# Side-chain swaps in a minibinder for PilZ

The target is the pilus assembly protein PilZ from Pseudomonadota.

Target sequence: MLNHDEKRDYIRMDVDCDITYKLADSSEVSTGKCTTLSGAGVSFIADRPFDIGLAMEVSIMPKTQITPPMTAFIEVVRSVKQGDGSYEIAASIKSIKGN

Starting binder sequence: GNEELEKMKKELKDYLIRILKKMGLSSGKDAKVRLGKDKVVTLSKEQARVPIQFLVVIMEKAIENGKSKEEVKEELDNAAQEVKDNAKKLQ

Computed backbone of the complex, before any changes:
Amino acid sequence: MLNHDEKRDYIRMDVDCDITYKLADSSEVSTGKCTTLSGAGVSFIADRPFDIGLAMEVSIMPKTQITPPMTAFIEVVRSVKQGDGSYEIAASIKSIKGN
Amino acid sequence: GNEELEKMKKELKDYLIRILKKMGLSSGKDAKVRLGKDKVVTLSKEQARVPIQFLVVIMEKAIENGKSKEEVKEELDNAAQEVKDNAKKLQ
């Protein structure tokens, strides 16, 4: 049952999904691991950092094939280097493509 | 104003709950997604959280972007139909 508090903006959920990502002006697509998702934002693990403010297109891909991927246009908010050398990218969602 | 927006949000959340019930999805429970007359796919509660969250995100972002109540309902209907269509391909 969905429950909401009128004072809350978004429901944030830890997710275990693959994610593809690309810079808005690039044809190069990379794959990472999506870690959190809400209507406001997404976080994912990448192999490099991205500058604050970069526009990216992502496709969040559920582990089950029954749910189709969700494609979103995002703006990078921060990149935080992890202990294993990877980067956690946090980004705001600007829009959801076509759905 | 603000009161009208909150009324719309409540109506859309109720609509989303109805869609989820038709799909057999409930938060915190294993889910049985009906694909047609004879076919049901069982998702663990962890697996079911993802399609629920996708629909929540679709609804929240559409509202934030100023979509009308009818436009949001249409986006939710389309997303639910995509789940059914993809599940049919998996048979």

All structures and binding effects described here are computed, not measured.

## Binder helices 2 and 3

Trial 1, Glu60Asp in binder helix 2, is disfavored by the calculation relative to the starting design. Aspartate keeps the negative charge with less reach, but neither design is placed reliably on the target, so contacts cannot explain the difference.

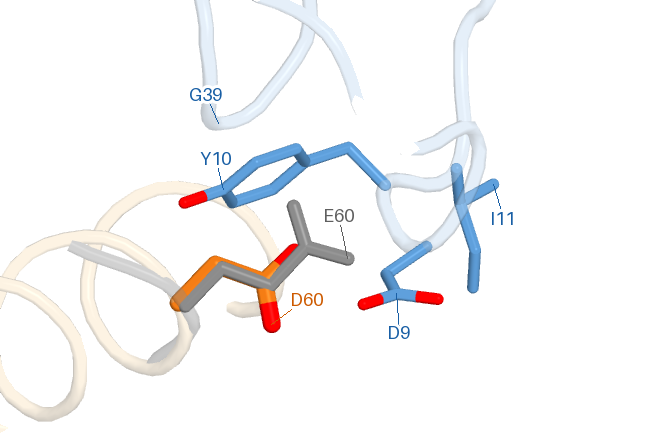
Glu60Asp, with the old side chain gray, the new one orange, and target Asp9, Tyr10, Ile11 and Gly39 blue. Only one of the repeated predictions is pictured each time, with dashes for its possible hydrogen bonds; only those that persist from model to model count as bonds in the text.

Trial 2, Ala79Leu in helix 3, is predicted to boost binding and becomes the working design. The complex now has a defined arrangement, with Leu79 against Pro68 in a target loop. Leucine probably reaches a nonpolar ring that alanine is too short to cover.

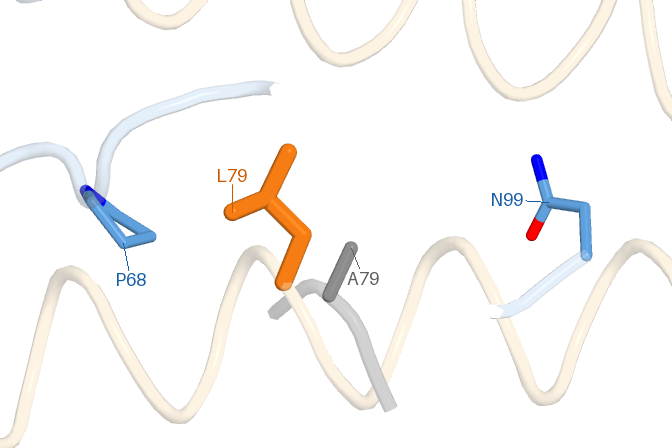
Ala79Leu with target Pro68 and Asn99.

## The target's nonpolar patch and its edges

With Phe54Trp + Leu90Lys, trial 3 is much less likely to bind, by the model. In the working design, Phe54 of helix 2 nestles among target Leu37, Ile60, Pro62, Thr67, Pro69 and Met70, while Leu90 of helix 3 meets target Ile66. The variant cannot be placed reliably. Either the larger ring or the charge beside Ile66 could be responsible.

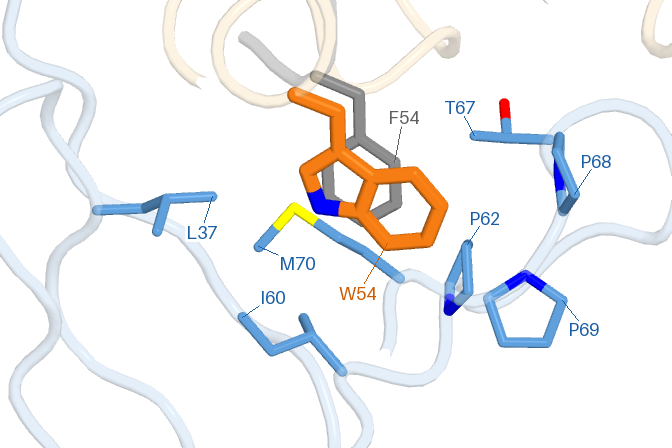
Phe54Trp with target Leu37, Ile60, Pro62 and Met70.

Trial 4, Phe54Leu + Lys61His, is strongly disfavored by the calculation. Binder Lys61, in helix 2, hydrogen-bonds to the backbone of target Gly39 and Ile93 and lies against Ile96. Histidine may fall short of those backbone groups, and leucine may underfill the Phe54 site, but the variant's position is too uncertain to tell.

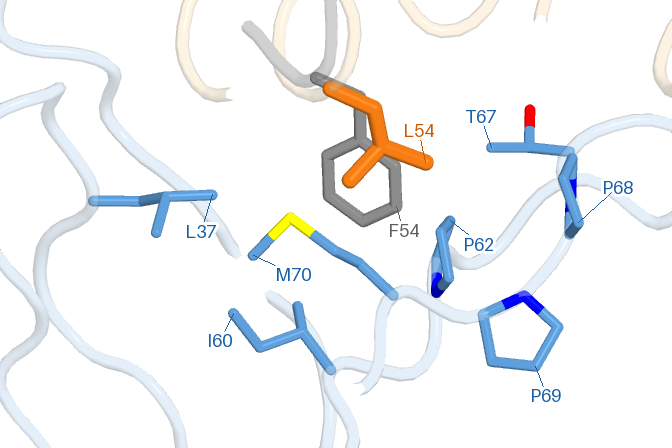
Phe54Leu with target Leu37, Ile60, Pro62 and Met70.

In trial 5, Asn86Ser, predicted binding is weaker. The helix 3 asparagine touches target Ile66 and hydrogen-bonds to its backbone, whereas the serine variant has no clear binding mode. Serine is also polar, but is probably too short to keep that bond.

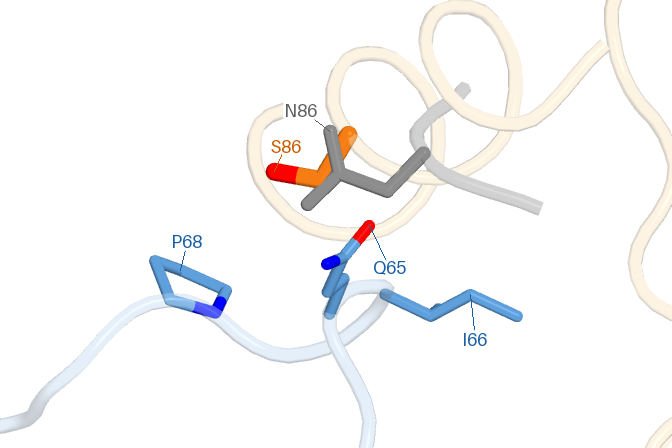
Asn86Ser with target Gln65, Ile66 and Pro68.

Trial 6, Lys13Tyr + Pro51His + Lys61Leu, is predicted to diminish binding. Lys13 in helix 1 has no consistent target partner, while Pro51 in helix 2 rests on target Thr67. The new contacts are unresolved. Histidine could crowd that loop, and a leucine side chain cannot supply the hydrogen bonds of Lys61.

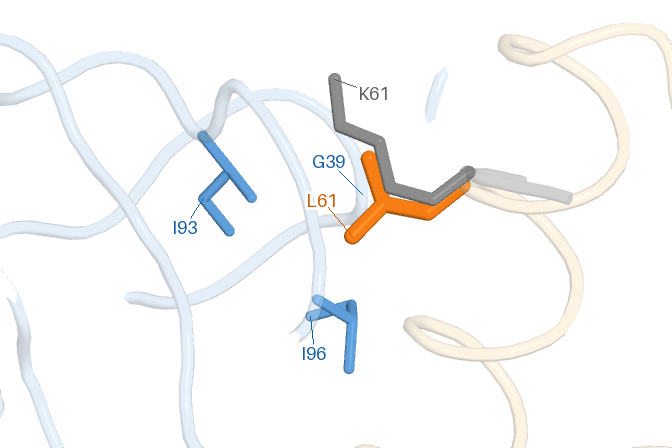
Lys61Leu with target Gly39, Ile93 and Ile96.

Val50Leu + Lys61Phe, in trial 7, is predicted to destabilize the complex greatly. Val50 in helix 2 fits against target Cys17 and Pro62, and no dependable arrangement survives the swaps. Extra bulk there may contribute, as may the loss of a hydrogen-bond donor at binder position 61.

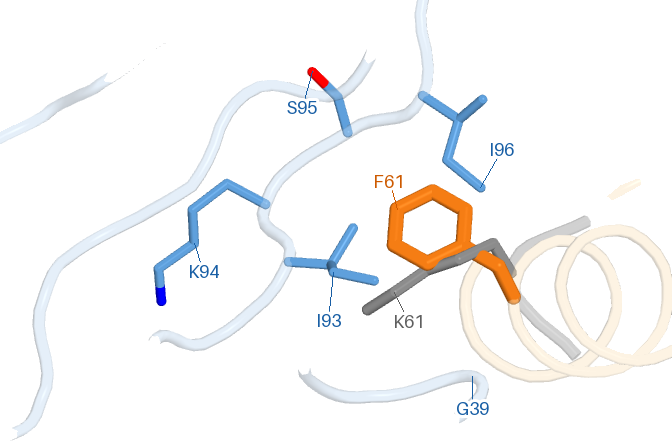
Lys61Phe with target Gly39 and Ile93 through Ile96.

In trial 8, Arg49Pro + Glu75Val + Leu90Phe, predicted binding is far weaker. Beforehand, binder Arg49 meets target Met13, binder Glu75 grazes target Asn99, and binder Leu90 covers target Ile66. Afterward the interface is undefined. Proline lacks a backbone NH and could distort helix 2, though its effect cannot be separated from the helix 3 swaps.

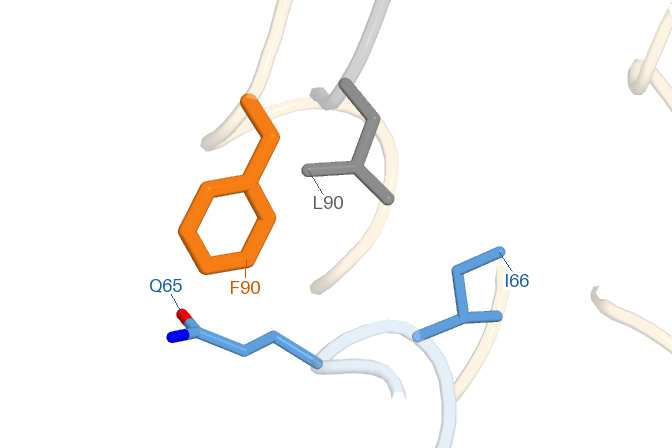
Leu90Phe with target Gln65 and Ile66.

The calculation strongly disfavors trial 9, Leu43Pro + Phe54Leu + Glu60Met. Leu43 in binder strand 2 contacts target Ile66, and binder Glu60 lies against target Tyr10 while hydrogen-bonding to the backbone of Ile11 and Gly39. The variant has no trustworthy placement. A disrupted strand, a missing aromatic ring and a lost carboxylate are all plausible causes.

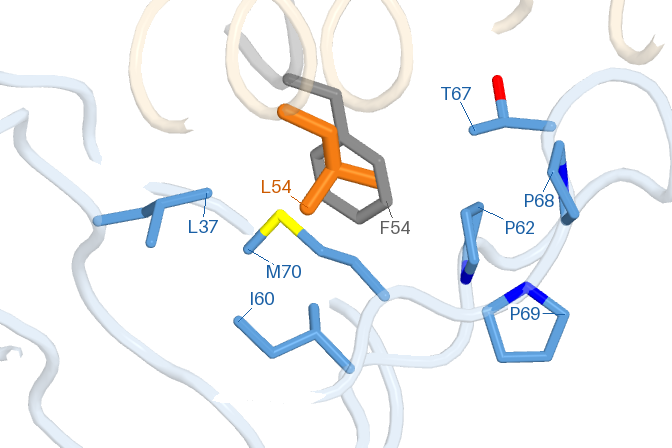
Phe54Leu with target Leu37, Ile60, Pro62 and Thr67 through Met70.

Trial 10, Lys67Gln + Asn86Phe, is far less likely to bind, by the model. Lys67, in a binder loop, only brushes target Asn99, so suspicion falls mainly on binder position 86, where a phenyl ring cannot replace the amide's bond to target Ile66. The new contacts are unknown, and neither swap is isolated.

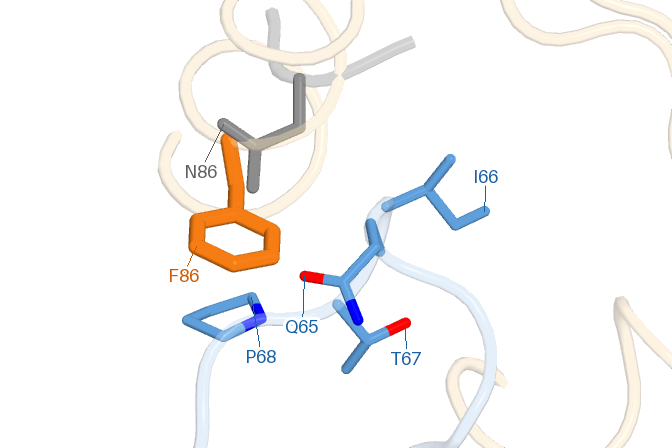
Asn86Phe with target Gln65 through Pro68.

Val41Arg + Gln53Arg + Glu60Asp, in trial 11, is predicted to diminish binding sharply. Val41 in strand 2 skims target Ile66. Gln53 in helix 2 lies over target Met13, Val15 and Leu37 and hydrogen-bonds to the backbone of Ile11 and Leu37. The variant's placement is uncertain, but long, charged arginines may suit these nonpolar surroundings poorly, and Glu60Asp is already disfavored alone in the starting design.

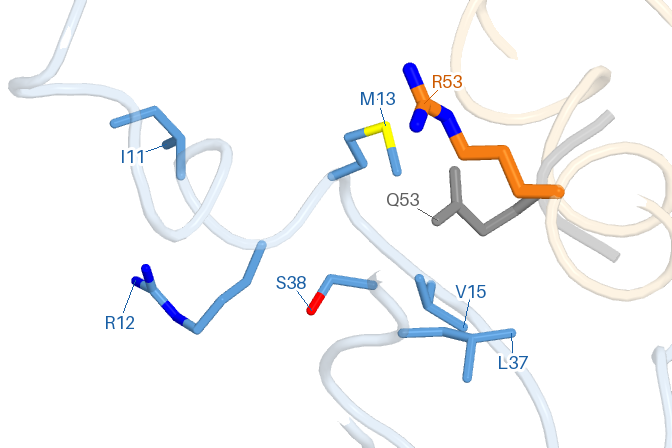
Gln53Arg with target Ile11, Met13, Val15 and Leu37.

Trial 12, Arg49Lys + Gln53Met + Phe54Tyr, gives weaker predicted binding, so the working design still carries only Ala79Leu. Binder Arg49 and Gln53 both touch target Met13, and Phe54 fills the neighboring nonpolar patch. Burying a tyrosine hydroxyl there could be costly, but without a settled arrangement the cause remains open.

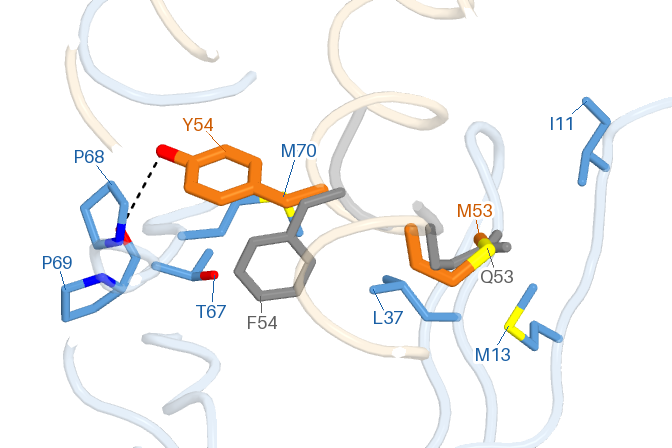
Phe54Tyr and Gln53Met with target Ile11, Met13, Leu37 and Thr67 through Met70.

In trial 13, Phe54Trp + Val56Lys + Glu75Asp, predicted binding is about unchanged, and the swaps are not kept. Trp54 retains most of phenylalanine's partners, trades target Pro69 for Cys17, and hydrogen-bonds to the backbone of target Pro68. Losses may offset these gains: Lys56 in helix 2 only grazes target Ile11 and Met13, where valine sits firmly on Ile11, Asp75 loses the faint contact with target Asn99, and Gln53 no longer rests on target Leu37. Because tryptophan can fit here, Leu90Lys becomes the likelier problem in trial 3.

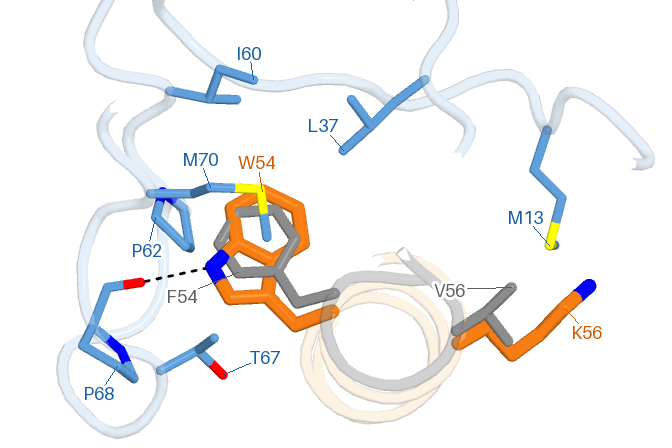
Phe54Trp and Val56Lys with target Met13, Leu37, Ile60, Pro62, Pro68 and Met70.

## The target loop from Thr64 to Pro68

Trial 14, Gln47Glu + Pro51Ala, is predicted to stabilize the complex greatly, and both helix 2 swaps enter the working design. Where Gln47 simply touches target Thr64, Glu47 hydrogen-bonds to it and also reaches target Ile66. Ala51 makes lighter contact with target Thr67 than proline does, and binder Val83 eases away from Ile66. A carboxylate is a good acceptor for a threonine hydroxyl, and alanine may give a more regular helix, so either swap or both could supply the gain.

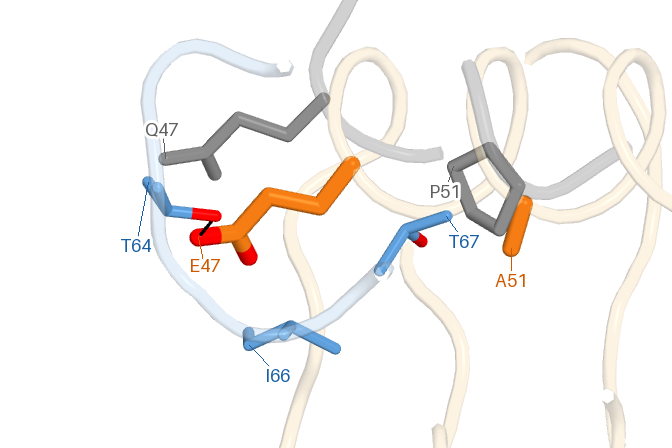
Gln47Glu and Pro51Ala with target Thr64, Ile66 and Thr67.

Val56Ser + Glu82Arg, in trial 15, leaves predicted binding essentially the same and is not carried forward. Ser56 gives up valine's contact with target Ile11, and binder Glu60 loses its bond to that residue's backbone. In helix 3, Arg82 leans on target Pro68 as glutamate does, suggesting that this contact depends more on the side chain's carbon stem than on its charge.

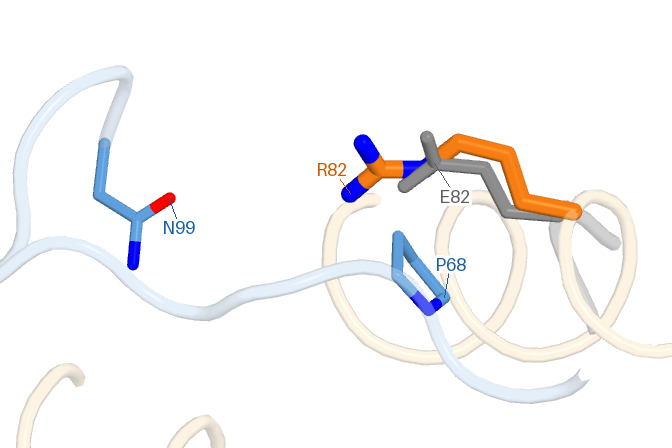
Glu82Arg with target Pro68 and Asn99.

## The target's N-terminal segment and C-terminal strand

With Gln53Val + Glu64Asp + Val83Ile, trial 16 is favored by the calculation and becomes the working design. Val53 gives up glutamine's hydrogen bonds but contacts target Val15 as well as Met13 and Leu37. Asp64 in helix 2 keeps the hydrogen bond to target Tyr10 and now also rests against it. Ile83 in helix 3, like valine, only skims target Ile66 through Pro68.

Nearby, binder Val56 shifts from target Ile11 to Met13, Lys61 replaces Val57 against target Gly39, and Glu60 loses its bond to target Ile11. A closer fit at binder positions 53 and 64 may explain the gain, though no swap is isolated.

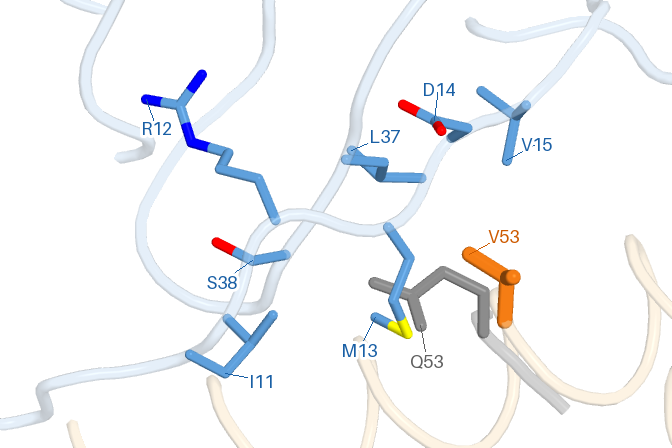
Gln53Val with target Ile11 through Val15, Leu37 and Ser38.

Trial 17, Lys61Leu alone, is predicted to diminish binding. Leucine still touches target Ile93 and Ile96 and adds Ser95, but the backbone hydrogen bonds to Gly39 and Ile93 disappear. Binder Glu47, Ile58 and Glu75 also lose their packing against target Ile66, Ile96 and Asn99, respectively. Lysine's amine therefore appears to matter, consistent with every earlier variant at this position.

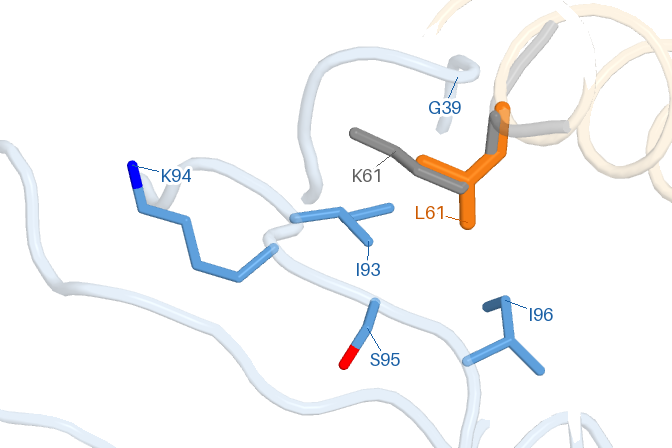
Lys61Leu with target Gly39 and Ile93 through Ile96.

In trial 18, Asn2Lys, the design is about as likely to bind as before, by the model, and the swap is not retained. Asn2 in helix 1 hydrogen-bonds to target Asp5, whereas lysine merely brushes target Glu6. That bond seems to contribute little, perhaps because water competes for it.

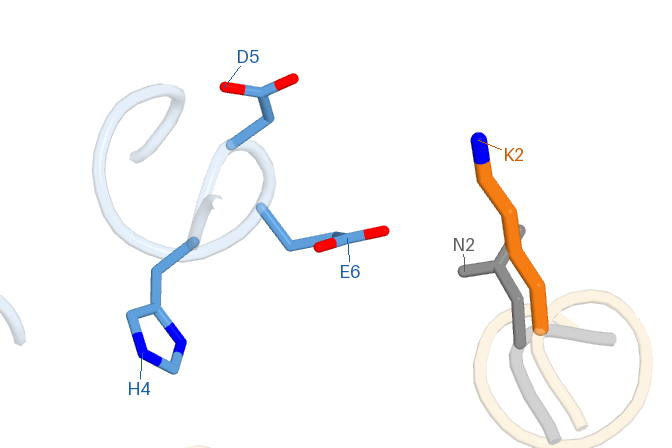
Asn2Lys with target His4, Asp5 and Glu6.

## The whole interface

The best design overall comes from trial 16 and carries Gln47Glu + Pro51Ala + Gln53Val + Glu64Asp + Ala79Leu + Val83Ile. Its predicted binding is far stronger than that of the starting design, and its interface is modelled with confidence.

Final binder sequence: GNEELEKMKKELKDYLIRILKKMGLSSGKDAKVRLGKDKVVTLSKEEARVAIVFLVVIMEKAIDNGKSKEEVKEELDNLAQEIKDNAKKLQ

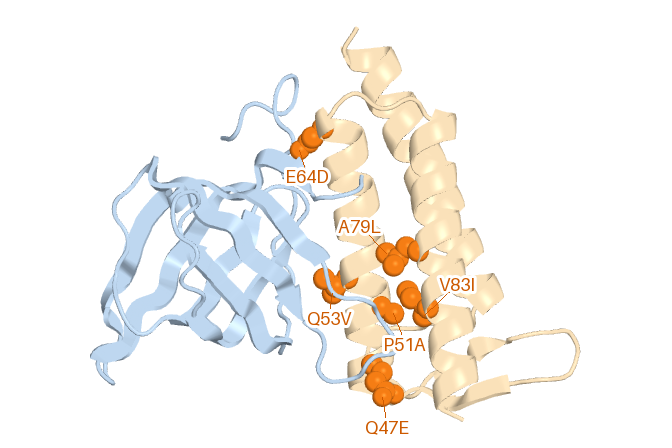
The final complex, with the target pale blue, the binder pale orange, and side chains that differ from the start as orange spheres.

The predictions favor a nonpolar face on binder helix 2. Val50, Val53, Phe54, Val57 and Ile58 together cover target Met13, Val15, Cys17, Leu37, Ile60, Pro62, Met70 and Ile96. Binder position 54 suits phenylalanine and can accommodate tryptophan, while leucine and tyrosine appear only in disfavored combinations. Along the target loop, the favored binder has Leu79 against Pro68, with Leu43 and Leu90 against Ile66.

Around this core, the predictions favor polar side chains with the reach to form hydrogen bonds. Single swaps support binder Lys61, bonded to the backbone of target Gly39 and Ile93, and binder Asn86, bonded to that of target Gln65 and Ile66. Glutamate is preferred to aspartate at binder position 60, beside target Tyr10 and Gly39. Binder Glu47 facing target Thr64, a small Ala51, Val53, and Asp64 facing target Tyr10 are supported only in combination. Binder positions 2, 56 and 82 appear more tolerant.

The calculations argue against replacing binder Lys61 or Asn86 and against shortening Glu60. Less directly, they warn against proline at binder positions 43 and 49, and against positive charges at 41, 53 and 90, which face nonpolar parts of the target.